The target is a DUF1801 domain-containing protein from Actinomycetota. The site is a set of strands and adjoining loops that mixes aromatic, charged and glycine residues, and the binder is an antibody Fv.

Target sequence: MNQHLPPDVQTYLDGIAAAHRPMWDRVEGLVRVLHPDAELRITYGMPTFVVGEHRLAVGVWKHGLSLYGLDESNDAGFIARHPELSTGRGTVKLPTKRAVDFSDEELAATLKAVLSA

Starting Fv: VH: DVQLQESGPSLVKPSQTLSLTCSVTGDSIESQILSWIRKFPGNRLEYMGYVNFDGNKYYNPSLKSRISITRDTSKNQYYLDLNSVTTEDTATYYCANAFYFYWGQGTLVTVSA VL: DIVLTQSPATLSVTPGNSVSLSCRASQSVYSDLHWYQQKSHESPRLLIKYASSRESGIPSRFSGSGSGTDFTLSINSVETEDFGMYFCQQDFKFPPTFGGGTKLEIK

The predicted pose of the binder on its target:
């Protein structure tokens, strides 16, 4: 992506552990295909995609990514297919070791649903 | 289901450190963003700070020199320490997860001589 | 910090009537404004997120509107369980801040 990012977002991205950076780039790339102009800013210490009034926060933790801002009402069935990845209200985990378990097509469908609900 | 429960003293003397624990059940705090929020008498709410899932802490500047938020992932708990309290720190203290989807029940802490 | 000003401070209503609660921000928070209900001796309950998105399980008589600096929570046909405190909260800019609250009470 060739957007100018706010300094605090760039600082966060520069600090992402090498093991998890590919999964971050995968999610960001899919969001940018869907919404080339999506805003990215820091909310609660993590990068948050903003499209109109829709928000998806994507943090990097010890084992991969955590997604905030989705539940069964707006996820295109993702939680129903992967109930073990949900922590309840609004949190879905994407462990790096599980990256091969979902296609870009499935992830894009979920990202589309969350950001256009 | 994720559950949050505050625990700690209900009475603290001025100049002491107020120390509270939030016990989390239903998921690991390693993937959670956990906040402390307090409600003063008279219904004013104040956001105190949070610890994010990588252990980094962010504090309200109004409390920066007095506040510490830490966590212990092996116990699935996170903590609030507020130093040098005065009677103005009397409030109900809540732990809450990110985006305020889930709040603990709250614990009243009175600061009195 | 972004100041949220709620009005009125107290709103007396007969059950069955409709009400609107106002929240005004000191600068634009876009749509990053959320509404909570808090009854005596309970923790806050999220009603509306992002100005207008009703939280799952919240009755349809609650709705939110507005953007930028001016926000409204509407309750159509107030029910007896709706009495209590209502707070708006922004998380556009750290630190998140809360309004002073509106007390909804029986007339």
């Amino acid at each position: 992506m060739n957007q100018h990012l706010p300094p605090d977002v760039q600082t966060y991205l520069d600090g992402i552990a090498a093991a998890h950076r590919p999964m971050w780039d995968r999610v960001e790339g899919l969001v940018r295909v869907l919404h080339p102009d999506a805003e990215l800013r820091i909310t609660y210490g993590m990068p948050t995609f903003v499209v109109g009034e829709h928000r998806l926060a994507v943090g990097v933790w010890k084992h991969g990514l955590s997604l905030y801002g989705l539940d069964e009402s707006n996820d295109a069935g993702f939680i129903a297919r992967h109930p073990e990845l949900s922590t309840g209200r609004g949190t879905v985990k994407l462990p790096t070791k599980r990256a091969v378990d979902f296609s870009d097509e499935e992830l894009a469908a979920t990202l589309k649903a969350v950001l256009s609900a | 289901d994720v559950q949050l429960q505050e625990s700690g003293p209900s009475l603290v003397k001025p100049s002491q450190t107020l120390s509270l624990t939030c016990s989390v059940t239903g998921d690991s705090i390693e993937s959670q963003i956990l906040s402390w929020i307090r409600k003063f008498p008279g219904n004013r709410l104040e956001y105190m700070g949070y610890v994010n899932f990588d252990g980094n802490k962010y504090y309200n500047p109004s409390l920066k020199s007095r506040i510490s938020i830490t966590r212990d992932t092996s116990k699935n708990q996170y903590y609030l320490d507020l130093n040098s309290v005065t009677t103005e720190d009397t409030a109900t203290y809540y732990c809450a997860n990110a985006f305020y989807f889930y709040w603990g029940q709250g614990t009243l802490v009175t600061v009195s001589a | 910090d972004i100041v949220l000003t709620q009005s009125p401070a107290t709103l007396s209503v007969t059950p069955g009537n409709s009400v609107s609660l106002s929240c005004r921000a000191s600068q634009s928070v876009y749509s990053d404004l959320h509404w909570y209900q808090q009854k005596s001796h309970e923790s806050p309950r999220l009603l509306i997120k992002y100005a207008s998105s009703r939280e799952s399980g919240i009755p349809s008589r609650f709705s939110g509107s507005g953007s930028g600096t001016d926000f409204t929570l509407s309750i159509n046909s107030v029910e007896t369980e709706d009495f209590g405190m209502y707070f708006c909260q922004q998380d556009f800019k750290f630190p998140p801040t809360f309004g002073g609250g509106t007390k909804l009470e029986i007339k």

Every structure and outcome here is computed, and none comes from a binding experiment. Numbering runs sequentially along each chain, with no antibody scheme. Antibody residues are marked heavy or light, and all others belong to the target. The baseline is the best design so far, beginning with the starting Fv.

Problem: What is the net effect on predicted binding of light D91I?

Solution: A large loss. In CDR-L3, light Asp91 lies against Tyr44 and hydrogen-bonds to it. Isoleucine cannot make that bond, which may be why the variant finds no reliable binding pose.

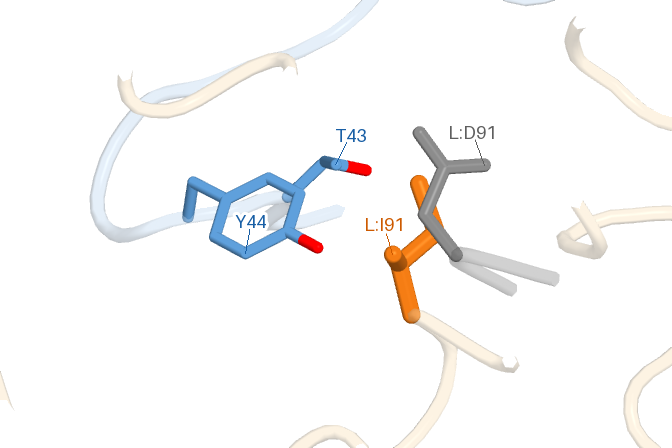
Light D91I beside Thr43 and Tyr44, with the old side chain gray, the new one orange and target residues blue. Each close-up shows one of several predicted models, with close polar atoms joined by dashes; the description keeps to bonds found in a majority of the models.

Problem: Is heavy S31R/light D91L predicted to bind better or worse than the baseline?

Solution: Far worse, with no dependable pose. Heavy Ser31 in CDR-H1 normally touches Trp61 and bonds to Tyr68 through its own backbone. Arginine may crowd this spot, but leucine also removes the polar partner of Tyr44, so the blame cannot be divided.

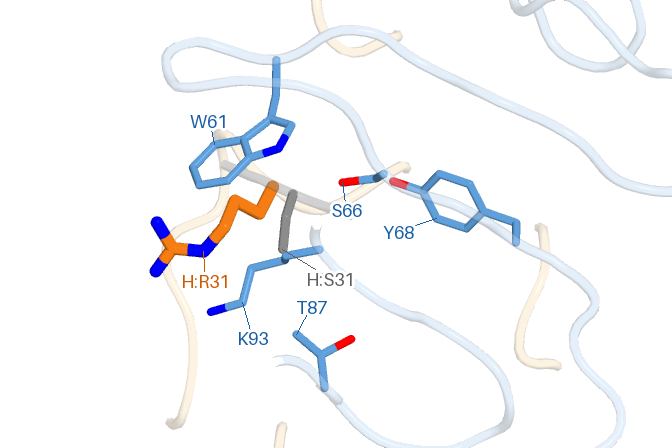
Heavy S31R with Trp61, Tyr68, Thr87 and Lys93.

Problem: Does light D32G compromise modelled recognition of the target?

Solution: Yes, severely. Light Asp32 in CDR-L1 forms salt bridges with both Arg41 and Arg55. Glycine offers neither arginine a countercharge and loosens the backbone, and no convincing complex emerges.

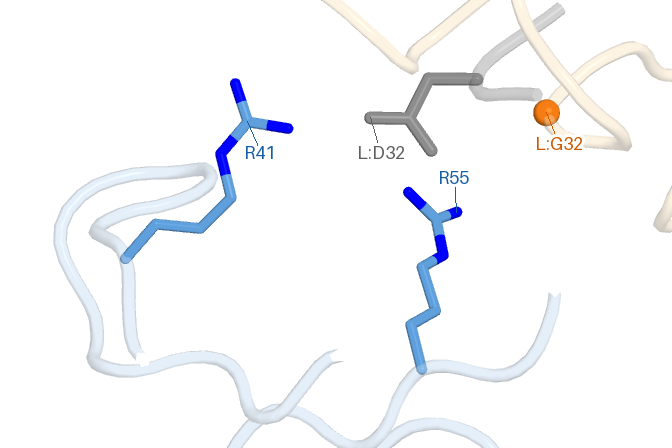
Light D32G with Arg41 and Arg55.

Problem: Is heavy F99W/light F94M expected to raise or lower affinity?

Solution: It is expected to raise it, and this variant becomes the baseline. In CDR-H3, heavy Phe99 contacts Thr43, Tyr44, Met46, Ala57 and Tyr68. Tryptophan gives up Tyr44 and Met46 but reaches Arg55, a good partner for a broad aromatic ring. Heavy Asn52 gains a bond to the Tyr44 backbone, while heavy Asp27 loses its salt bridge to Lys93. Light position 94 makes no lasting contact either way, so tryptophan is the likelier cause, though this pair cannot prove it.

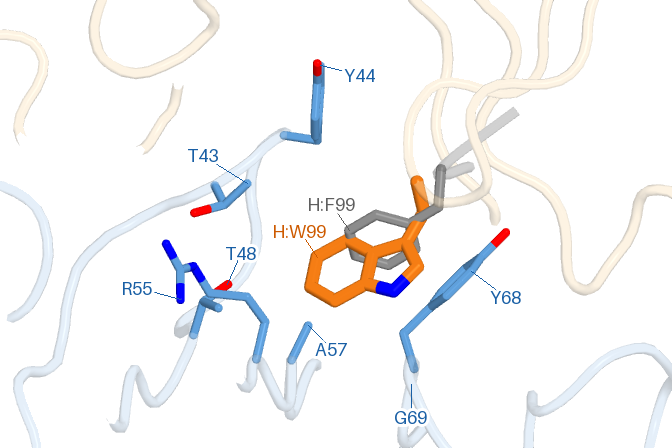
Heavy F99W among Thr43, Tyr44, Arg55, Ala57 and Tyr68.

Problem: How does heavy D27R/Y100E change predicted binding?

Solution: It weakens it. In the baseline, heavy Asp27 in CDR-H1 touches Gly88, while heavy Tyr100 in CDR-H3 rests on Arg89 and bonds to the backbones of Gly69 and Arg89. Neither replacement holds a contact, so both grips on the Arg89 loop are lost together.

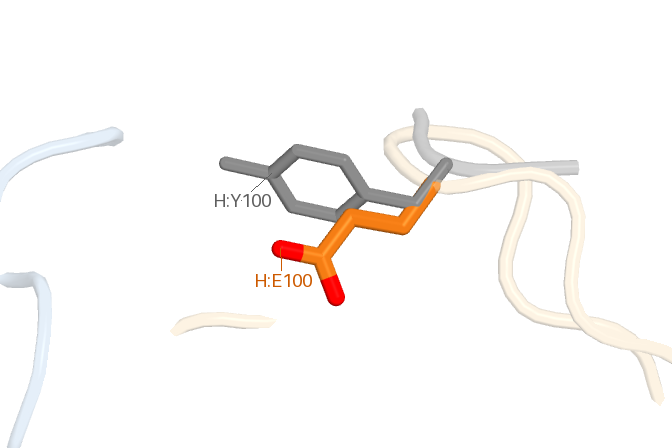
Heavy Y100E, with the old binder laid onto the new pose and no target residue near enough to draw.

Problem: Does heavy N97W/light D32Y beat the baseline in predicted binding?

Solution: No, it falls far behind and has no trustworthy pose. Heavy Asn97 in CDR-H3 has no stable target contact, and tryptophan might disturb the loop there. Tyrosine at light 32 also removes the charge pairing with Arg41 and Arg55, which could be damaging enough alone.

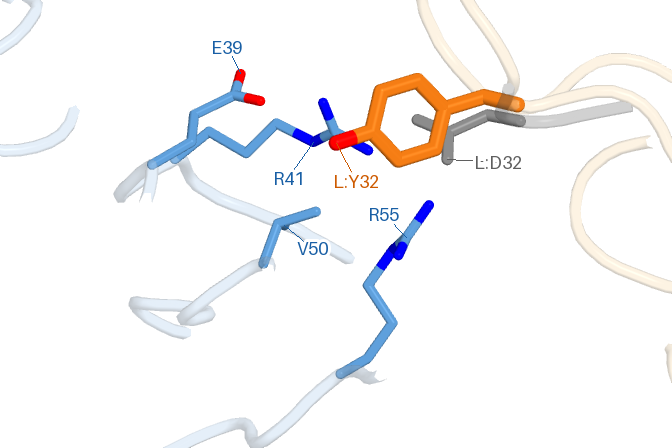
Light D32Y laid onto the earlier design's pose, near Glu39, Arg41, Val50 and Arg55.

Problem: Is recognition predicted to suffer with heavy D54L?

Solution: No, it improves, and the swap joins the baseline. Heavy Asp54 in CDR-H2 only grazes Val60, whereas leucine settles against Met46, Gly59 and Trp61. This largely nonpolar patch probably suits a hydrocarbon side chain better than a carboxylate, which is costly to strip of water.

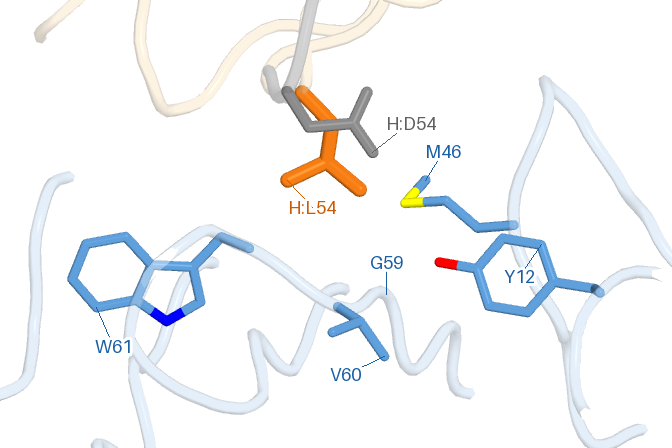
Heavy D54L with Met46, Gly59, Val60 and Trp61.

Problem: Should light D32A/F92Y enhance or reduce modelled affinity?

Solution: It reduces it. Alanine abandons both arginine salt bridges. In CDR-L3, light Tyr92 keeps the phenylalanine's contact with Arg41 and adds a backbone hydrogen bond, and light Asp91 now pairs with Arg55. These gains apparently fall short of replacing light Asp32.

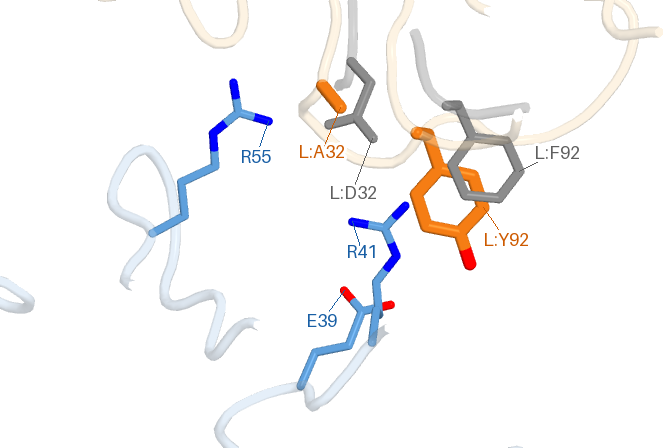
Light F92Y and D32A with Glu39, Arg41 and Arg55.

Problem: What does heavy W99F do to predicted binding?

Solution: It causes a large loss. Heavy Trp99 now spans Thr48, Arg55, Leu56, Ala57, Tyr68 and Gly69. Phenylalanine keeps only Ala57 and Tyr68 of these and turns to Thr43 and Tyr44, while heavy Tyr100 loses its packing with Tyr68 and Arg89. This lone reversal supports tryptophan's role in the earlier gain, probably through its wider ring.

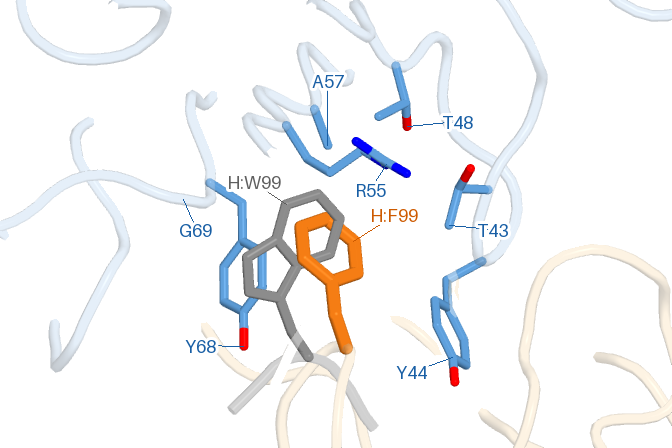
Heavy W99F among Thr43, Tyr44, Thr48, Arg55, Ala57 and Tyr68.

Problem: Is heavy D27Y/light D32Q a better or worse predicted binder than the baseline?

Solution: Worse. Tyrosine at heavy 27 still touches Arg89 but loses the aspartate's bond to that backbone and its contact with Gly88. Neutral glutamine merely brushes Arg41, Val50 and Arg55, and light Asp91 loses its bond to Tyr44. Either swap could be responsible.

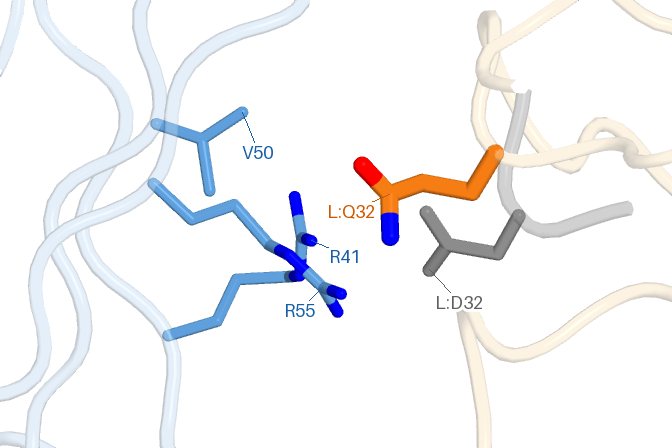
Light D32Q with Arg41, Val50 and Arg55.

Problem: Does heavy Y100Q impair computed recognition?

Solution: Yes. Heavy Tyr100 lies against Tyr68, Arg89 and Gly90, but glutamine hardly reaches Arg89, and heavy Asp27 loses packing on the same loop. A flat ring seems to cover this surface better than a flexible polar chain.

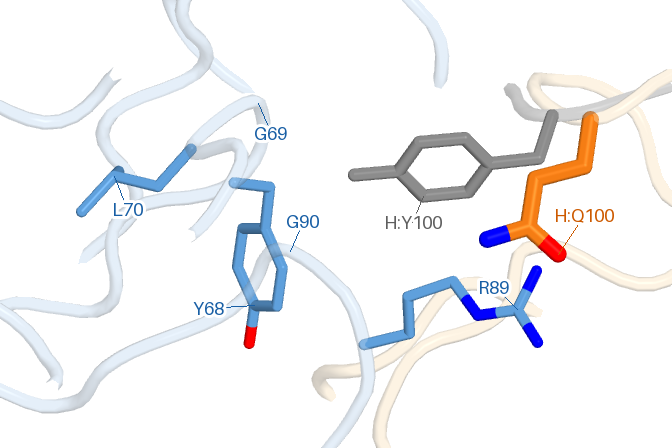
Heavy Y100Q with Tyr68, Arg89 and Gly90.

Problem: Is light Y30S/S31N expected to strengthen or weaken affinity?

Solution: It is expected to strengthen it, and both swaps are carried forward. Neither original CDR-L1 residue holds a target contact. Light Ser30 just skims Arg41, while light Asn31 hydrogen-bonds to Arg55 and the Gly52 backbone. The amide's extra reach plausibly explains the gain, though removing the tyrosine may also help.

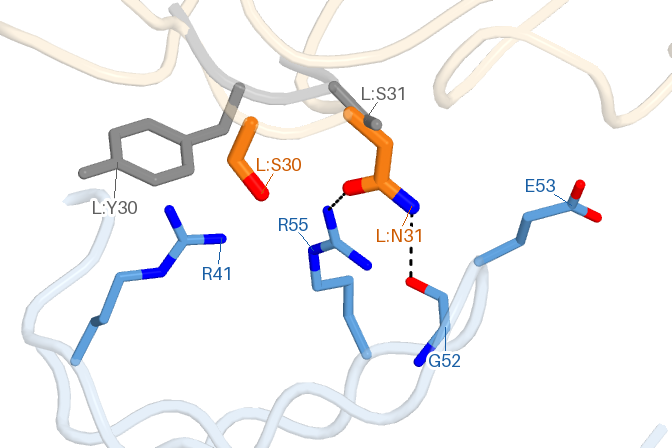
Light S31N and Y30S with Arg41, Gly52, Glu53 and Arg55.

Problem: What is the net predicted effect of heavy A98V/W99S?

Solution: A loss in binding. Valine touches Tyr44 as heavy Ala98 does. Serine hydrogen-bonds to Tyr68 but vacates Thr48, Arg55, Ala57 and Gly69, so the missing tryptophan surface is the likelier cause.

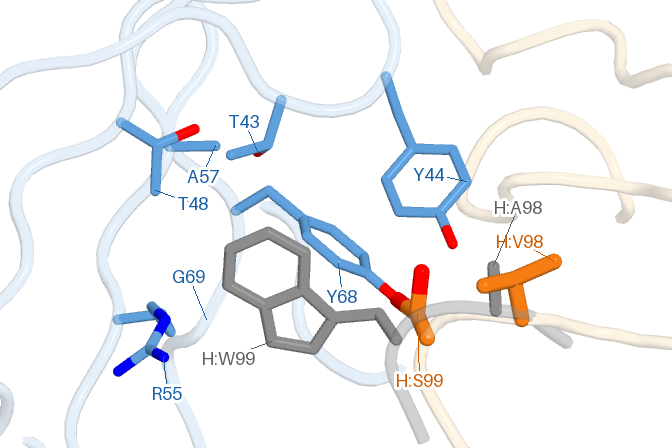
Heavy W99S and A98V with Tyr44, Thr48, Arg55, Ala57 and Tyr68.

Problem: How does heavy I33P/light P96S compare with the baseline in modelled binding?

Solution: It is far worse. Heavy Ile33 in CDR-H1 bridges Tyr44, Met46 and Tyr68, whereas proline retains only Tyr44. In CDR-L3, serine loses the faint contact of light Pro96 with Tyr44. Lost nonpolar packing may matter, and either proline swap could reshape its loop.

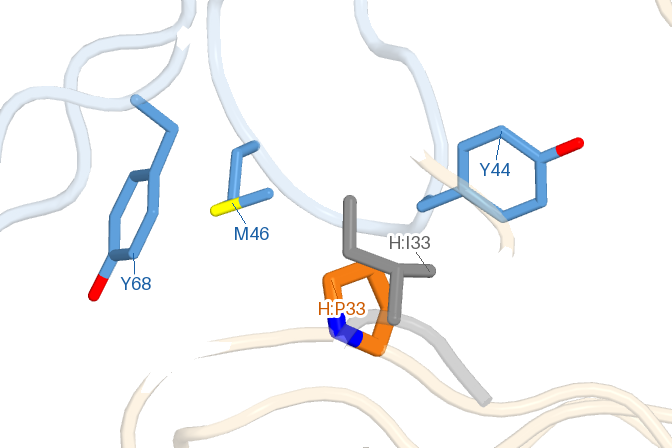
Heavy I33P with Tyr44, Met46 and Tyr68.

Problem: Does heavy Q32W/light D32E harm predicted recognition?

Solution: Yes, greatly. Glutamate keeps both arginine salt bridges, and tryptophan in CDR-H1 only grazes Tyr68, as heavy Gln32 does. Some packing with Glu53, Gly88 and Arg89 disappears elsewhere, but the contacts do not explain so large a drop.

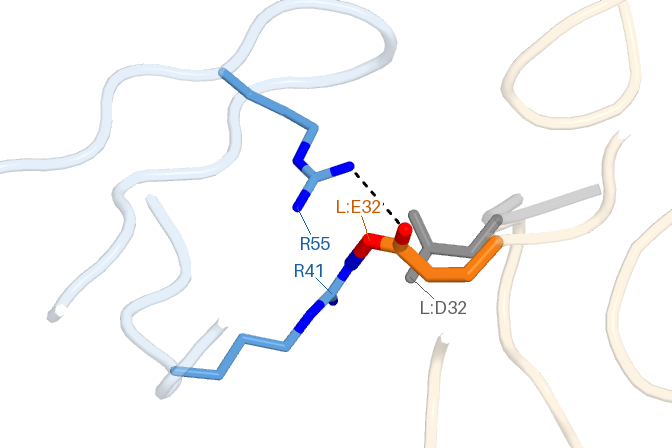
Light D32E with Arg41 and Arg55.

Problem: Is heavy I33T/light S53F expected to increase or decrease affinity?

Solution: A steep decrease is expected. Threonine bonds to the Tyr44 backbone but loses the isoleucine's contacts with Met46 and Tyr68. In CDR-L2, phenylalanine keeps the serine's contact with Glu53 and adds His54. The pose shifts, with heavy Asp27 leaving Arg89 for Thr87 and Lys93. Thinner packing or added bulk could each drive this.

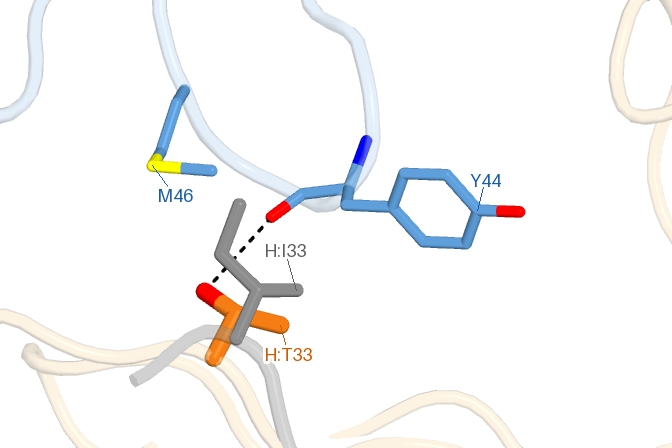
Heavy I33T with Tyr44 and Met46, the old binder laid onto the new pose.

Problem: What happens to predicted binding with heavy N52K?

Solution: It drops sharply. Heavy Asn52 in CDR-H2 hydrogen-bonds to the Tyr44 backbone, while lysine bonds to the Gly45 backbone instead. The antibody repositions, and heavy Asp27 again leaves Arg89. Lysine is probably too long to make the short link that suits the baseline pose.

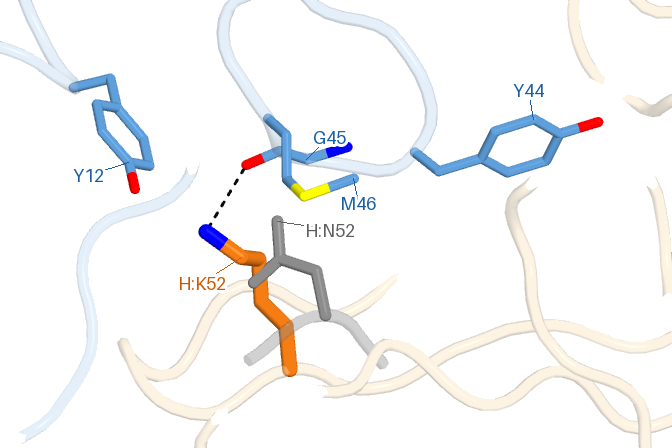
Heavy N52K with Tyr44, Gly45 and Met46, the old binder laid onto the new pose.

Problem: Is heavy W99Y/light Y50V predicted to bind better or worse than the baseline?

Solution: Far worse. Tyrosine at heavy 99 picks up Thr43, Tyr44 and Met46 but loses Arg55 and Gly69, much as phenylalanine does. In CDR-L2, valine still touches Glu53 and Arg55, though without the ring of light Tyr50. The pose moves, and the two swaps cannot be separated.

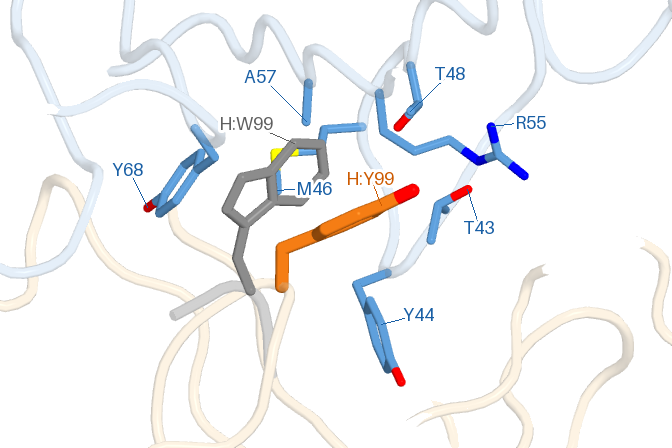
Heavy W99Y with Tyr44, Met46, Arg55, Ala57 and Tyr68, the old binder laid onto the new pose.

The best design overall carries heavy D54L/F99W and light Y30S/S31N/F94M. Its interface is confidently modelled, with light Met94 now touching Tyr44, and it is predicted to bind far better than the starting Fv.

Final Fv: VH: DVQLQESGPSLVKPSQTLSLTCSVTGDSIESQILSWIRKFPGNRLEYMGYVNFLGNKYYNPSLKSRISITRDTSKNQYYLDLNSVTTEDTATYYCANAWYFYWGQGTLVTVSA VL: DIVLTQSPATLSVTPGNSVSLSCRASQSVSNDLHWYQQKSHESPRLLIKYASSRESGIPSRFSGSGSGTDFTLSINSVETEDFGMYFCQQDFKMPPTFGGGTKLEIK

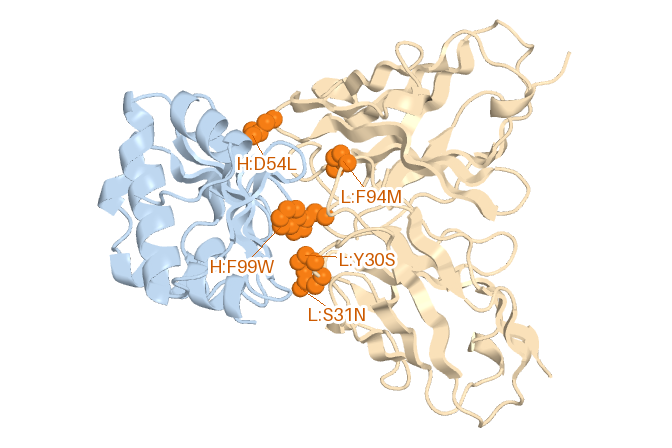
The final complex, with the target pale blue, the binder pale orange and side chains that differ from the start as orange spheres.

Against this target, the predictions favor tryptophan at heavy 99, reaching from Tyr68 to Arg55, and tyrosine at heavy 100, against Arg89. They favor nonpolar side chains around Met46, namely leucine at heavy 54 and, on evidence from paired swaps only, isoleucine at heavy 33. Short polar groups suit the rest: light Asp32 between Arg41 and Arg55, light Asp91 and heavy Asn52 at Tyr44, and probably light Asn31 at Gly52 and Arg55.

The same predictions argue against shrinking heavy 99, removing the ring at heavy 100, making light 91 hydrophobic, neutralizing light 32 or putting lysine at heavy 52. A new hydrogen bond or a retained charge is no guarantee of a gain, especially when packing is lost or the pose shifts.